Minibinder variants against a bacterial transcriptional repressor

The target, a bacterial transcriptional repressor or possibly one domain of it: MVKPDPRVILKEHNIPITIQRVKILEYLIRTNEHPTADQIYSEISDEAILSFATIYNTLHLFTKAGIVNELHIDKDKTHYDIVRKPHDHFLCRECQKIYDIYDLPIQPLTNDTIDGHSIERVHIYLYGICRECLKKNKK

The starting design, an 82-residue minibinder: MSDDDDLFNENRIIVLEATIVYKGQKEGDGREHKIRMTIKRKQFWKIATEVLKEAAKSDFSLVIARGYLNDLPVMTLEVTNN

The predicted pose of the binder on its target:
């Protein structure tokens, strides 16, 4: 399965290509996790001259452009997720791992509009104990 | 017997906390609207949707409704409108 090219994504969203933007977006496409800005900084700052301010501003740009979703599943920190197939998220309160949930049967909205507004994003966050932690508690 | 034995029991009593943030919020301190109420878990999505409909009567930027069981989060609805 072919992963999207960061430069193509930036061009499609009319964002001027820079090495910093390519590196940040490349990481977000590659990761299977839902990193915070601090985690992104830790993973990529050694290979490029990237300040925390640059990462924060880039994430803001990507969020505004609709390339990345901000996840406010954790009250203390924002997590980031590349925009792809619609899905929701589950946070395990024992191990703190964030899981993707596809095809959740709970749909508080049935269409893309409410009272004439066009809704940009609906996020459902669920909280509990994940399957892996439940296995440990049973054994 | 007791409904308290199951974390996900729909009849459990939870606290709903919701915040509505309106566009231009930074200019008007205290323009956030906060709601706190005690409800049954099964009522969460209906009530959160009613909060969203009320917020939509104005130019909102964020609605976030969180459900807590004994101070632990169990569910959240977040809607953004930029």
């Amino acid at each position: 399965m072919v992963k999207p090219d960061p430069r193509v994504i930036l061009k499609e969203h009319n964002i001027p290509i820079t090495i910093q933007r390519v590196k940040i977006l490349e990481y977000l496409i590659r990761t299977n996790e839902h990193p915070t800005a601090d985690q992104i900084y830790s993973e990529i700052s050694d290979e490029a001259i990237l300040s925390f301010a640059t990462i924060y501003n880039t994430l803001h740009l990507f969020t505004k452009a609709g390339i990345v979703n901000e996840l406010h599943i954790d009250k203390d920190k924002t997590h980031y997720d590349i925009v792809r197939k619609p899905h929701d998220h589950f946070l395990c309160r024992e191990c703190q791992k964030i899981y993707d949930i596809y095809d959740l049967p709970i749909q508080p909205l049935t269409n893309d509009t409410i009272d004439g507004h066009s809704i940009e994003r609906v996020h459902i966050y669920l909280y509990g104990i994940c399957r892996e932690c439940l296995k440990k508690n049973k054994k | 017997m007791s409904d308290d034995d199951d974390l996900f029991n729909e009849n459990r009593i939870i606290v709903l906390e919701a915040t509505i943030v309106y566009k231009g919020q930074k200019e008007g301190d205290g323009r956030e609207h906060k709601i706190r109420m005690t409800i049954k878990r099964k009522q969460f999505w209906k009530i959160a949707t009613e909060v969203l409909k009320e917020a939509a009567k104005s130019d909102f930027s964020l609605v976030i409704a969180r459900g807590y069981l004994n101070d632990l989060p169990v569910m959240t609805l977040e809607v953004t409108n930029n």

The site centres on a target strand running from E120 to Y127, which pairs with binder strand 4 through backbone hydrogen bonds. From binder helix 2, W45 rests on target I106, I124 and L126, and L52 on target L109 and I114. Binder E78 reaches the more polar H72 and Y125 of the target. All structures and outcomes here are model predictions, and experiments might show something different.

Each design adds one mutation to the working design, the best variant so far, and is compared with it.

1. M75→F, in strand 4, leaves predicted binding unchanged. The methionine only grazes target Y125, L126 and Y127. Phenylalanine settles against L126, and binder W45 gains contact with target L109, but the added packing brings no evident benefit. M75 stays.

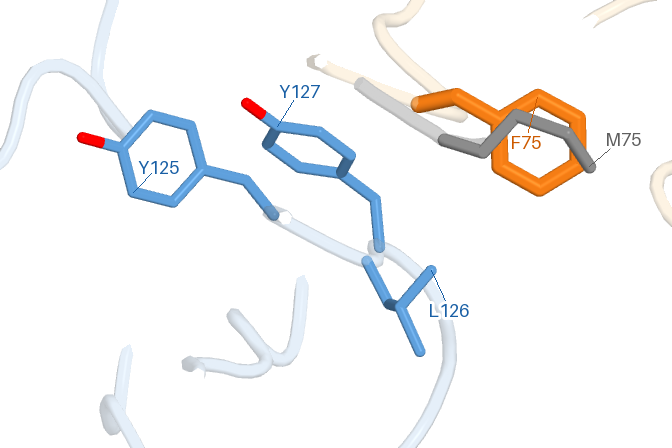
M75→F beside target Y125, L126 and Y127, with the old side chain in gray, the new one in orange and target residues in blue. These views use one predicted model apiece and draw its polar contacts as dashes; the description keeps to bonds found in a majority of the models.

2. L72→N, in strand 4, scores level with the working design. Leucine brushes target R93, while asparagine has no lasting contact with the target. So light a touch appears to contribute little, and the mutation is not kept.

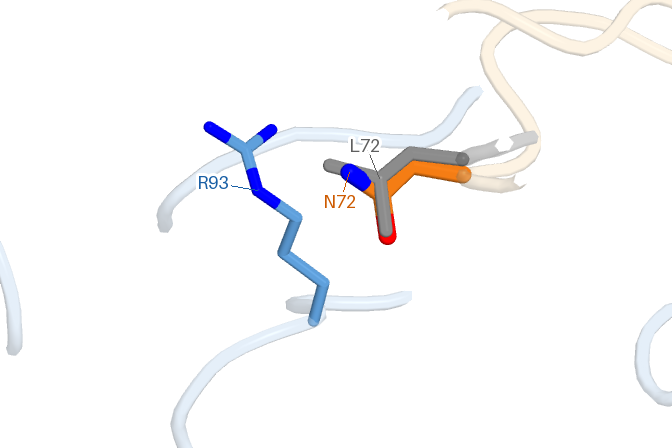
L72→N with target R93.

3. With L7→M, in helix 1, predicted affinity holds steady. This leucine also lies just within reach of target R93, and methionine finds no stable partner, suggesting that the position is peripheral to the interface. L7 remains.

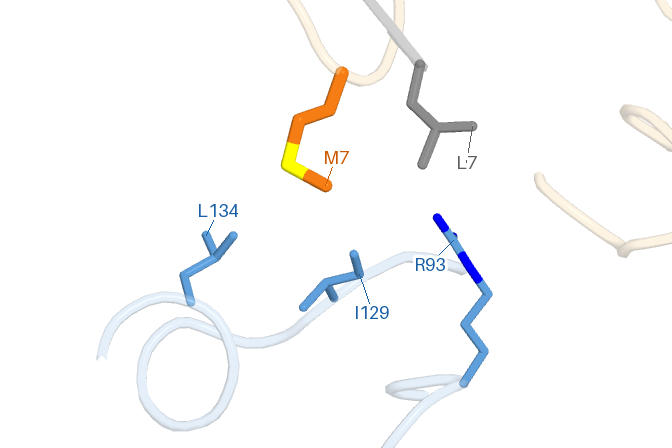
L7→M with target R93, I129 and L134.

4. L77→I, in strand 4, is expected to have little effect on affinity. Leucine lightly touches target P108, V122, H123 and I124, whereas isoleucine sits more closely against V122 and I124. However, packing is lost between binder W45 and target I124, and between binder E78 and target Y125. The changes may cancel, and L77 is retained.

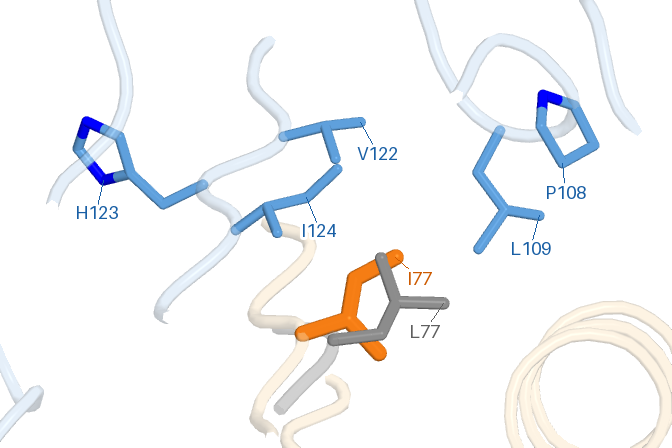
L77→I with target P108, L109, V122, H123 and I124.

5. E27→L, in a binder loop, gives a large predicted gain. Glutamate has no steady target contact, but leucine lies against target H72. Binder I64 also comes to rest on H72, binder E78 hydrogen bonds to its backbone, and binder R66 meets target K75. A nonpolar side chain can cover a histidine ring without the cost of stripping water from a charge, which may help this whole region close up. L27 enters the working design.

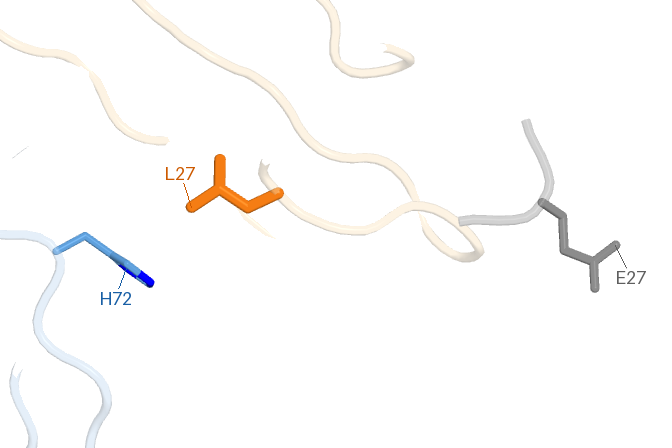
E27→L with target H72, the old binder laid onto the new pose.

6. E78→Y, in strand 4, scores below the working design. Tyrosine preserves the backbone pairing with target H123, the packing against H72 and Y125, and a hydrogen bond to H72. It gives up glutamate's salt bridge to target R121 and its hydrogen bonds to Y125 and the H72 backbone. Binder L27 and I64 also leave H72, and binder F60 leaves target H117. The bulky, neutral ring seems a poor substitute for a carboxylate among these polar groups, so E78 stays.

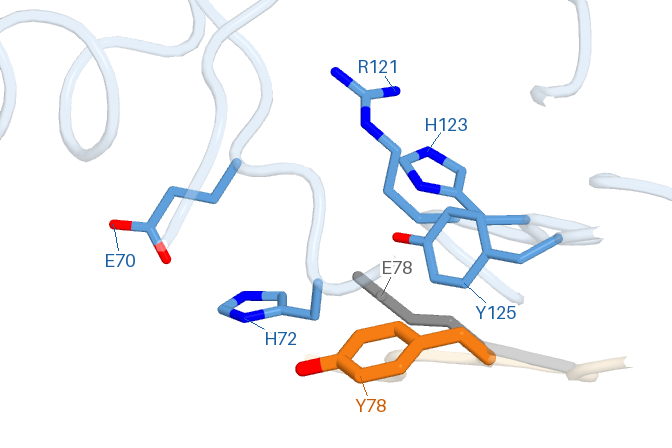
E78→Y with target E70, H72, R121, H123 and Y125.

7. With P73→D, in strand 4, predicted affinity falls sharply. Proline lies against target Y127, and its backbone hydrogen bonds to target R93. The aspartate variant cannot be placed reliably on the target, so its contacts are unknown. Plausibly, the charge suits the aromatic surface poorly, or proline's rigidity is needed to shape this end of the strand. P73 is kept.

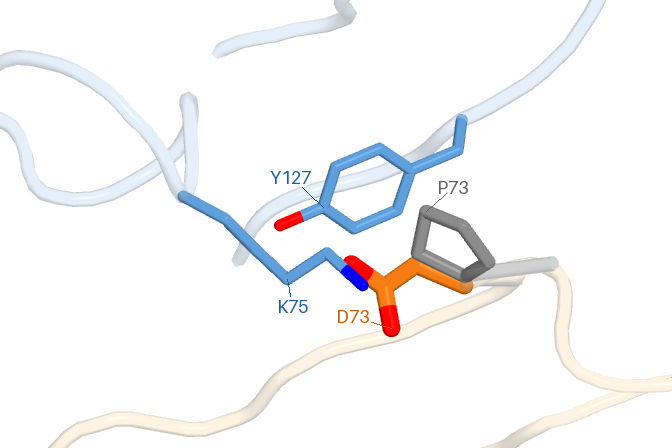
P73→D with target K75 and Y127.

8. W45→Y, in helix 2, is expected to reduce affinity. Tryptophan spans target I106, P108 and I124, while tyrosine no longer reaches I124. Binder E78 also loses its hydrogen bond to the backbone of target H72. A smaller ring bearing a polar hydroxyl probably fits this hydrophobic patch less well. W45 remains.

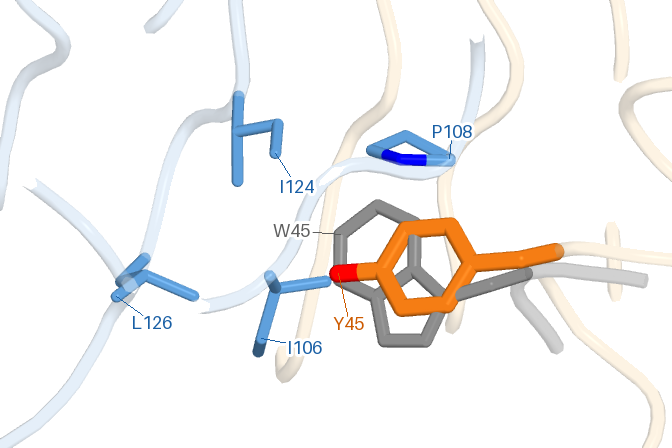
W45→Y with target I106, P108, I124 and L126.

9. T76→A, in strand 4, improves predicted binding. Both residues pair with the backbone of target Y125 and rest against that residue. Alanine drops threonine's packing and hydrogen bond with target Y127, while binder V74 regains the backbone hydrogen bond to Y127 seen in the starting design. The smaller side chain may let the strands pair more closely, outweighing the lost contacts. A76 is carried forward.

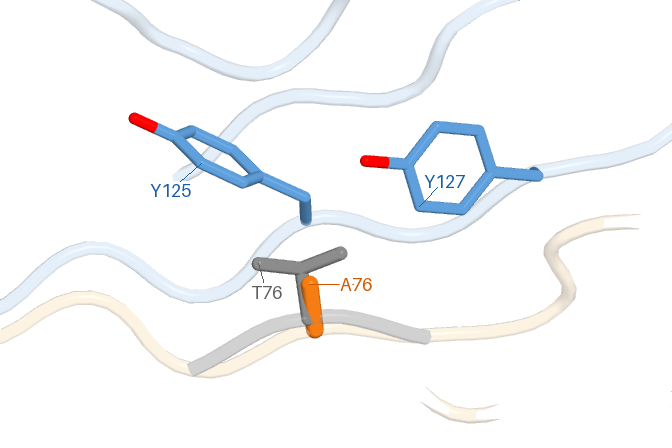
T76→A with target Y125 and Y127.

10. L72→K, in strand 4, yields neither a predicted gain nor a loss. Lysine makes fuller contact with target R93 than leucine does, and binder R66 gains a hydrogen bond to target Y127. Lysine also puts a positive charge beside that of R93, which may offset the benefit. The working design keeps L72.

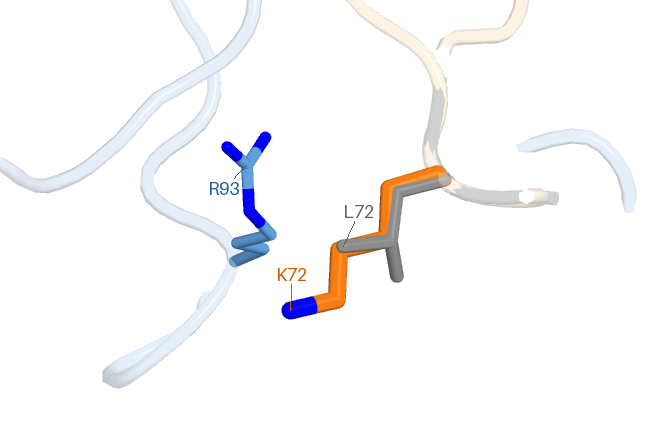
L72→K with target R93.

11. A56→L, in helix 2, brings a predicted loss. Alanine tucks against target I114, and its backbone hydrogen bonds to target H117. Leucine trades both for side-chain contact with H117, which loses its hydrogen bond to the backbone of binder S58 and its packing with binder F60. Binder L77 also shifts from target P108 to L109. The larger residue probably crowds a close fit around the helix end, and A56 stays.

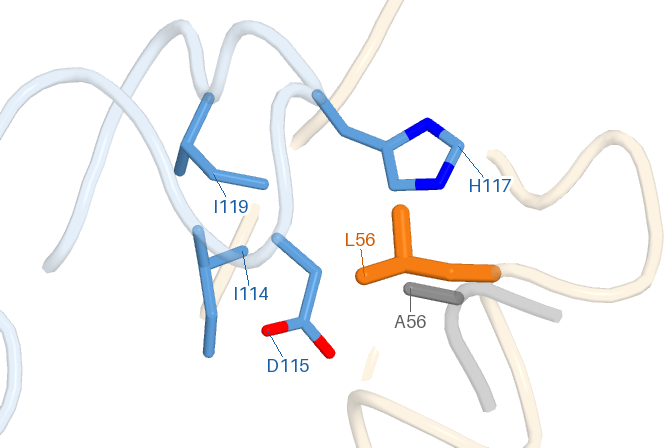
A56→L with target I114, D115, H117 and I119.

12. V74→L, in strand 4, scores above the working design. Valine and leucine make the same backbone hydrogen bond with target Y127, so the contacts do not explain the difference. L74 is adopted.

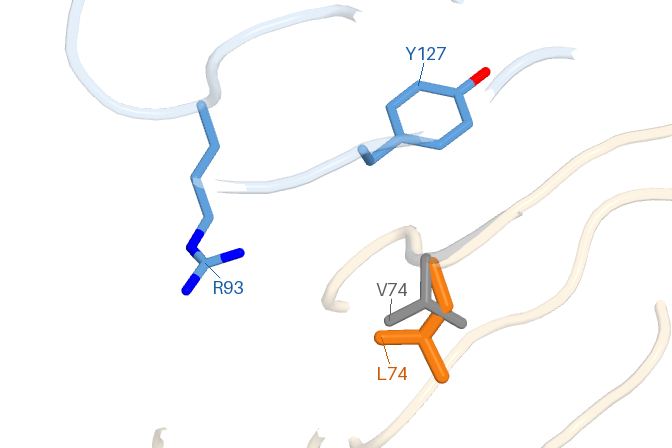
V74→L with target R93 and Y127.

13. With N81→A, at the end of strand 4, predicted affinity rises. Asparagine rests on target H117 and hydrogen bonds to it, whereas alanine only skims H117, S118 and E120. Meanwhile, binder F60 gains contact with target I114. Trimming the polar side chain may make room for hydrophobic packing that is worth more than the hydrogen bond. A81 joins the working design.

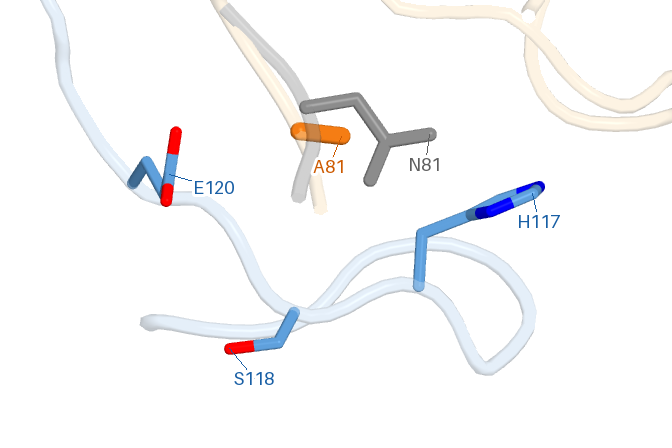
N81→A with target H117, S118 and E120.

14. E78→V, in strand 4, greatly reduces predicted binding. Valine still pairs with the backbone of target H123 and touches H72 and Y125, but its side chain cannot hydrogen bond to either. Binder L27, I64 and R66 also lose their packing with target H72, Y125 and K75, respectively. Tyrosine in design 6 retains some side-chain hydrogen bonding and suffers a milder loss, which suggests that polar contacts matter here beyond packing alone. E78 is retained.

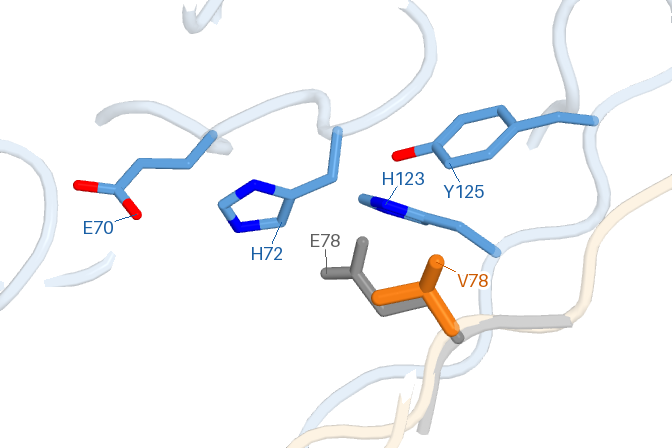
E78→V with target E70, H72, H123 and Y125.

15. W45→F, in helix 2, scores about the same as the working design. Phenylalanine holds on to target I106 and I124 but lets go of P108 and L126, and binder V79 loses contact with target I119. It may be tolerated better than tyrosine in design 8 because it lacks the hydroxyl and still reaches I124. W45 stays.

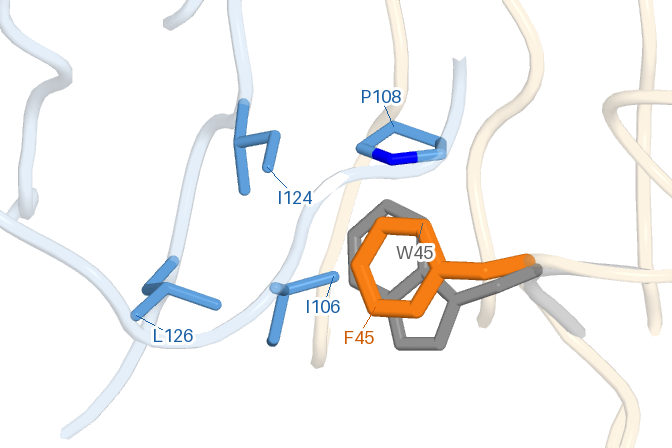
W45→F with target I106, P108, I124 and L126.

16. After S58→T, in the loop following helix 2, predicted binding is unchanged. Either residue hydrogen bonds to target H117 through its own backbone, which probably explains why an added methyl group makes little difference. S58 is kept.

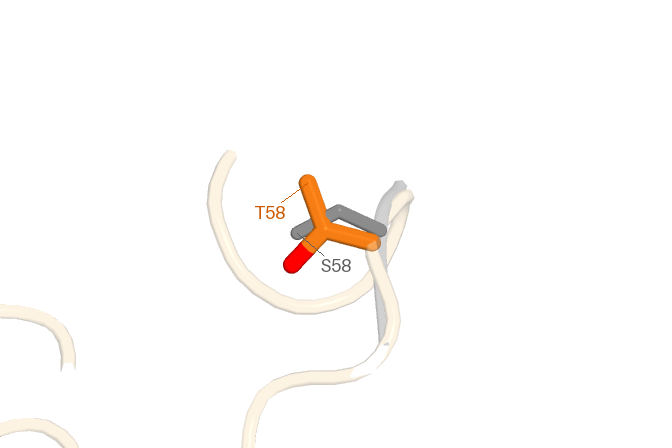
S58→T, with no target residue near enough to be drawn.

The best overall is design 13, which combines E27→L, V74→L, T76→A and N81→A. It scores far above the starting design, and its interface is predicted with confidence.

Its sequence: MSDDDDLFNENRIIVLEATIVYKGQKLGDGREHKIRMTIKRKQFWKIATEVLKEAAKSDFSLVIARGYLNDLPLMALEVTAN

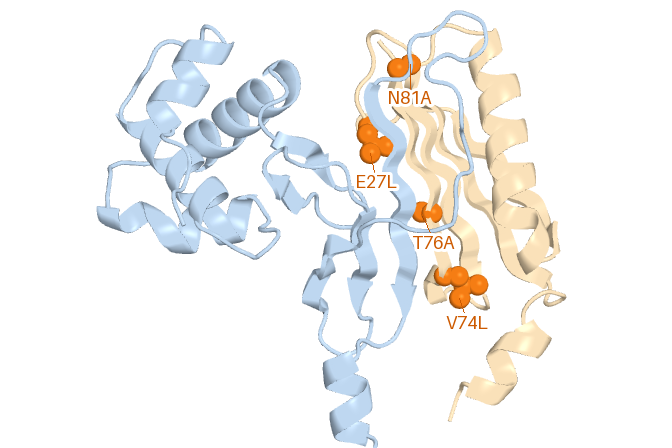
The final complex, with the target in pale blue, the binder in pale orange and side chains that differ from the start as orange spheres.

Against this target, the predictions favor a binder strand that pairs along E120 to Y127. On that strand, they prefer proline at 73 against target Y127, leucine over valine at 74, and alanine at 76 and 81, even at the cost of side-chain hydrogen bonds. Position 78 does best with glutamate, which hydrogen bonds to target H72 and Y125.

Around the strand, the predictions favor nonpolar cover: leucine at binder 27 over target H72, and tryptophan or phenylalanine at 45 on target I106 and I124. Binder L52, F60 and V79 add hydrophobic packing, though no mutation tests them. The substitutions tried at binder 7, 58, 72, 75 and 77 make little difference. The choices to avoid, by these predictions, are glutamate at 27, tyrosine at 45, the bulk of leucine at 56, aspartate at 73, and tyrosine or valine at 78.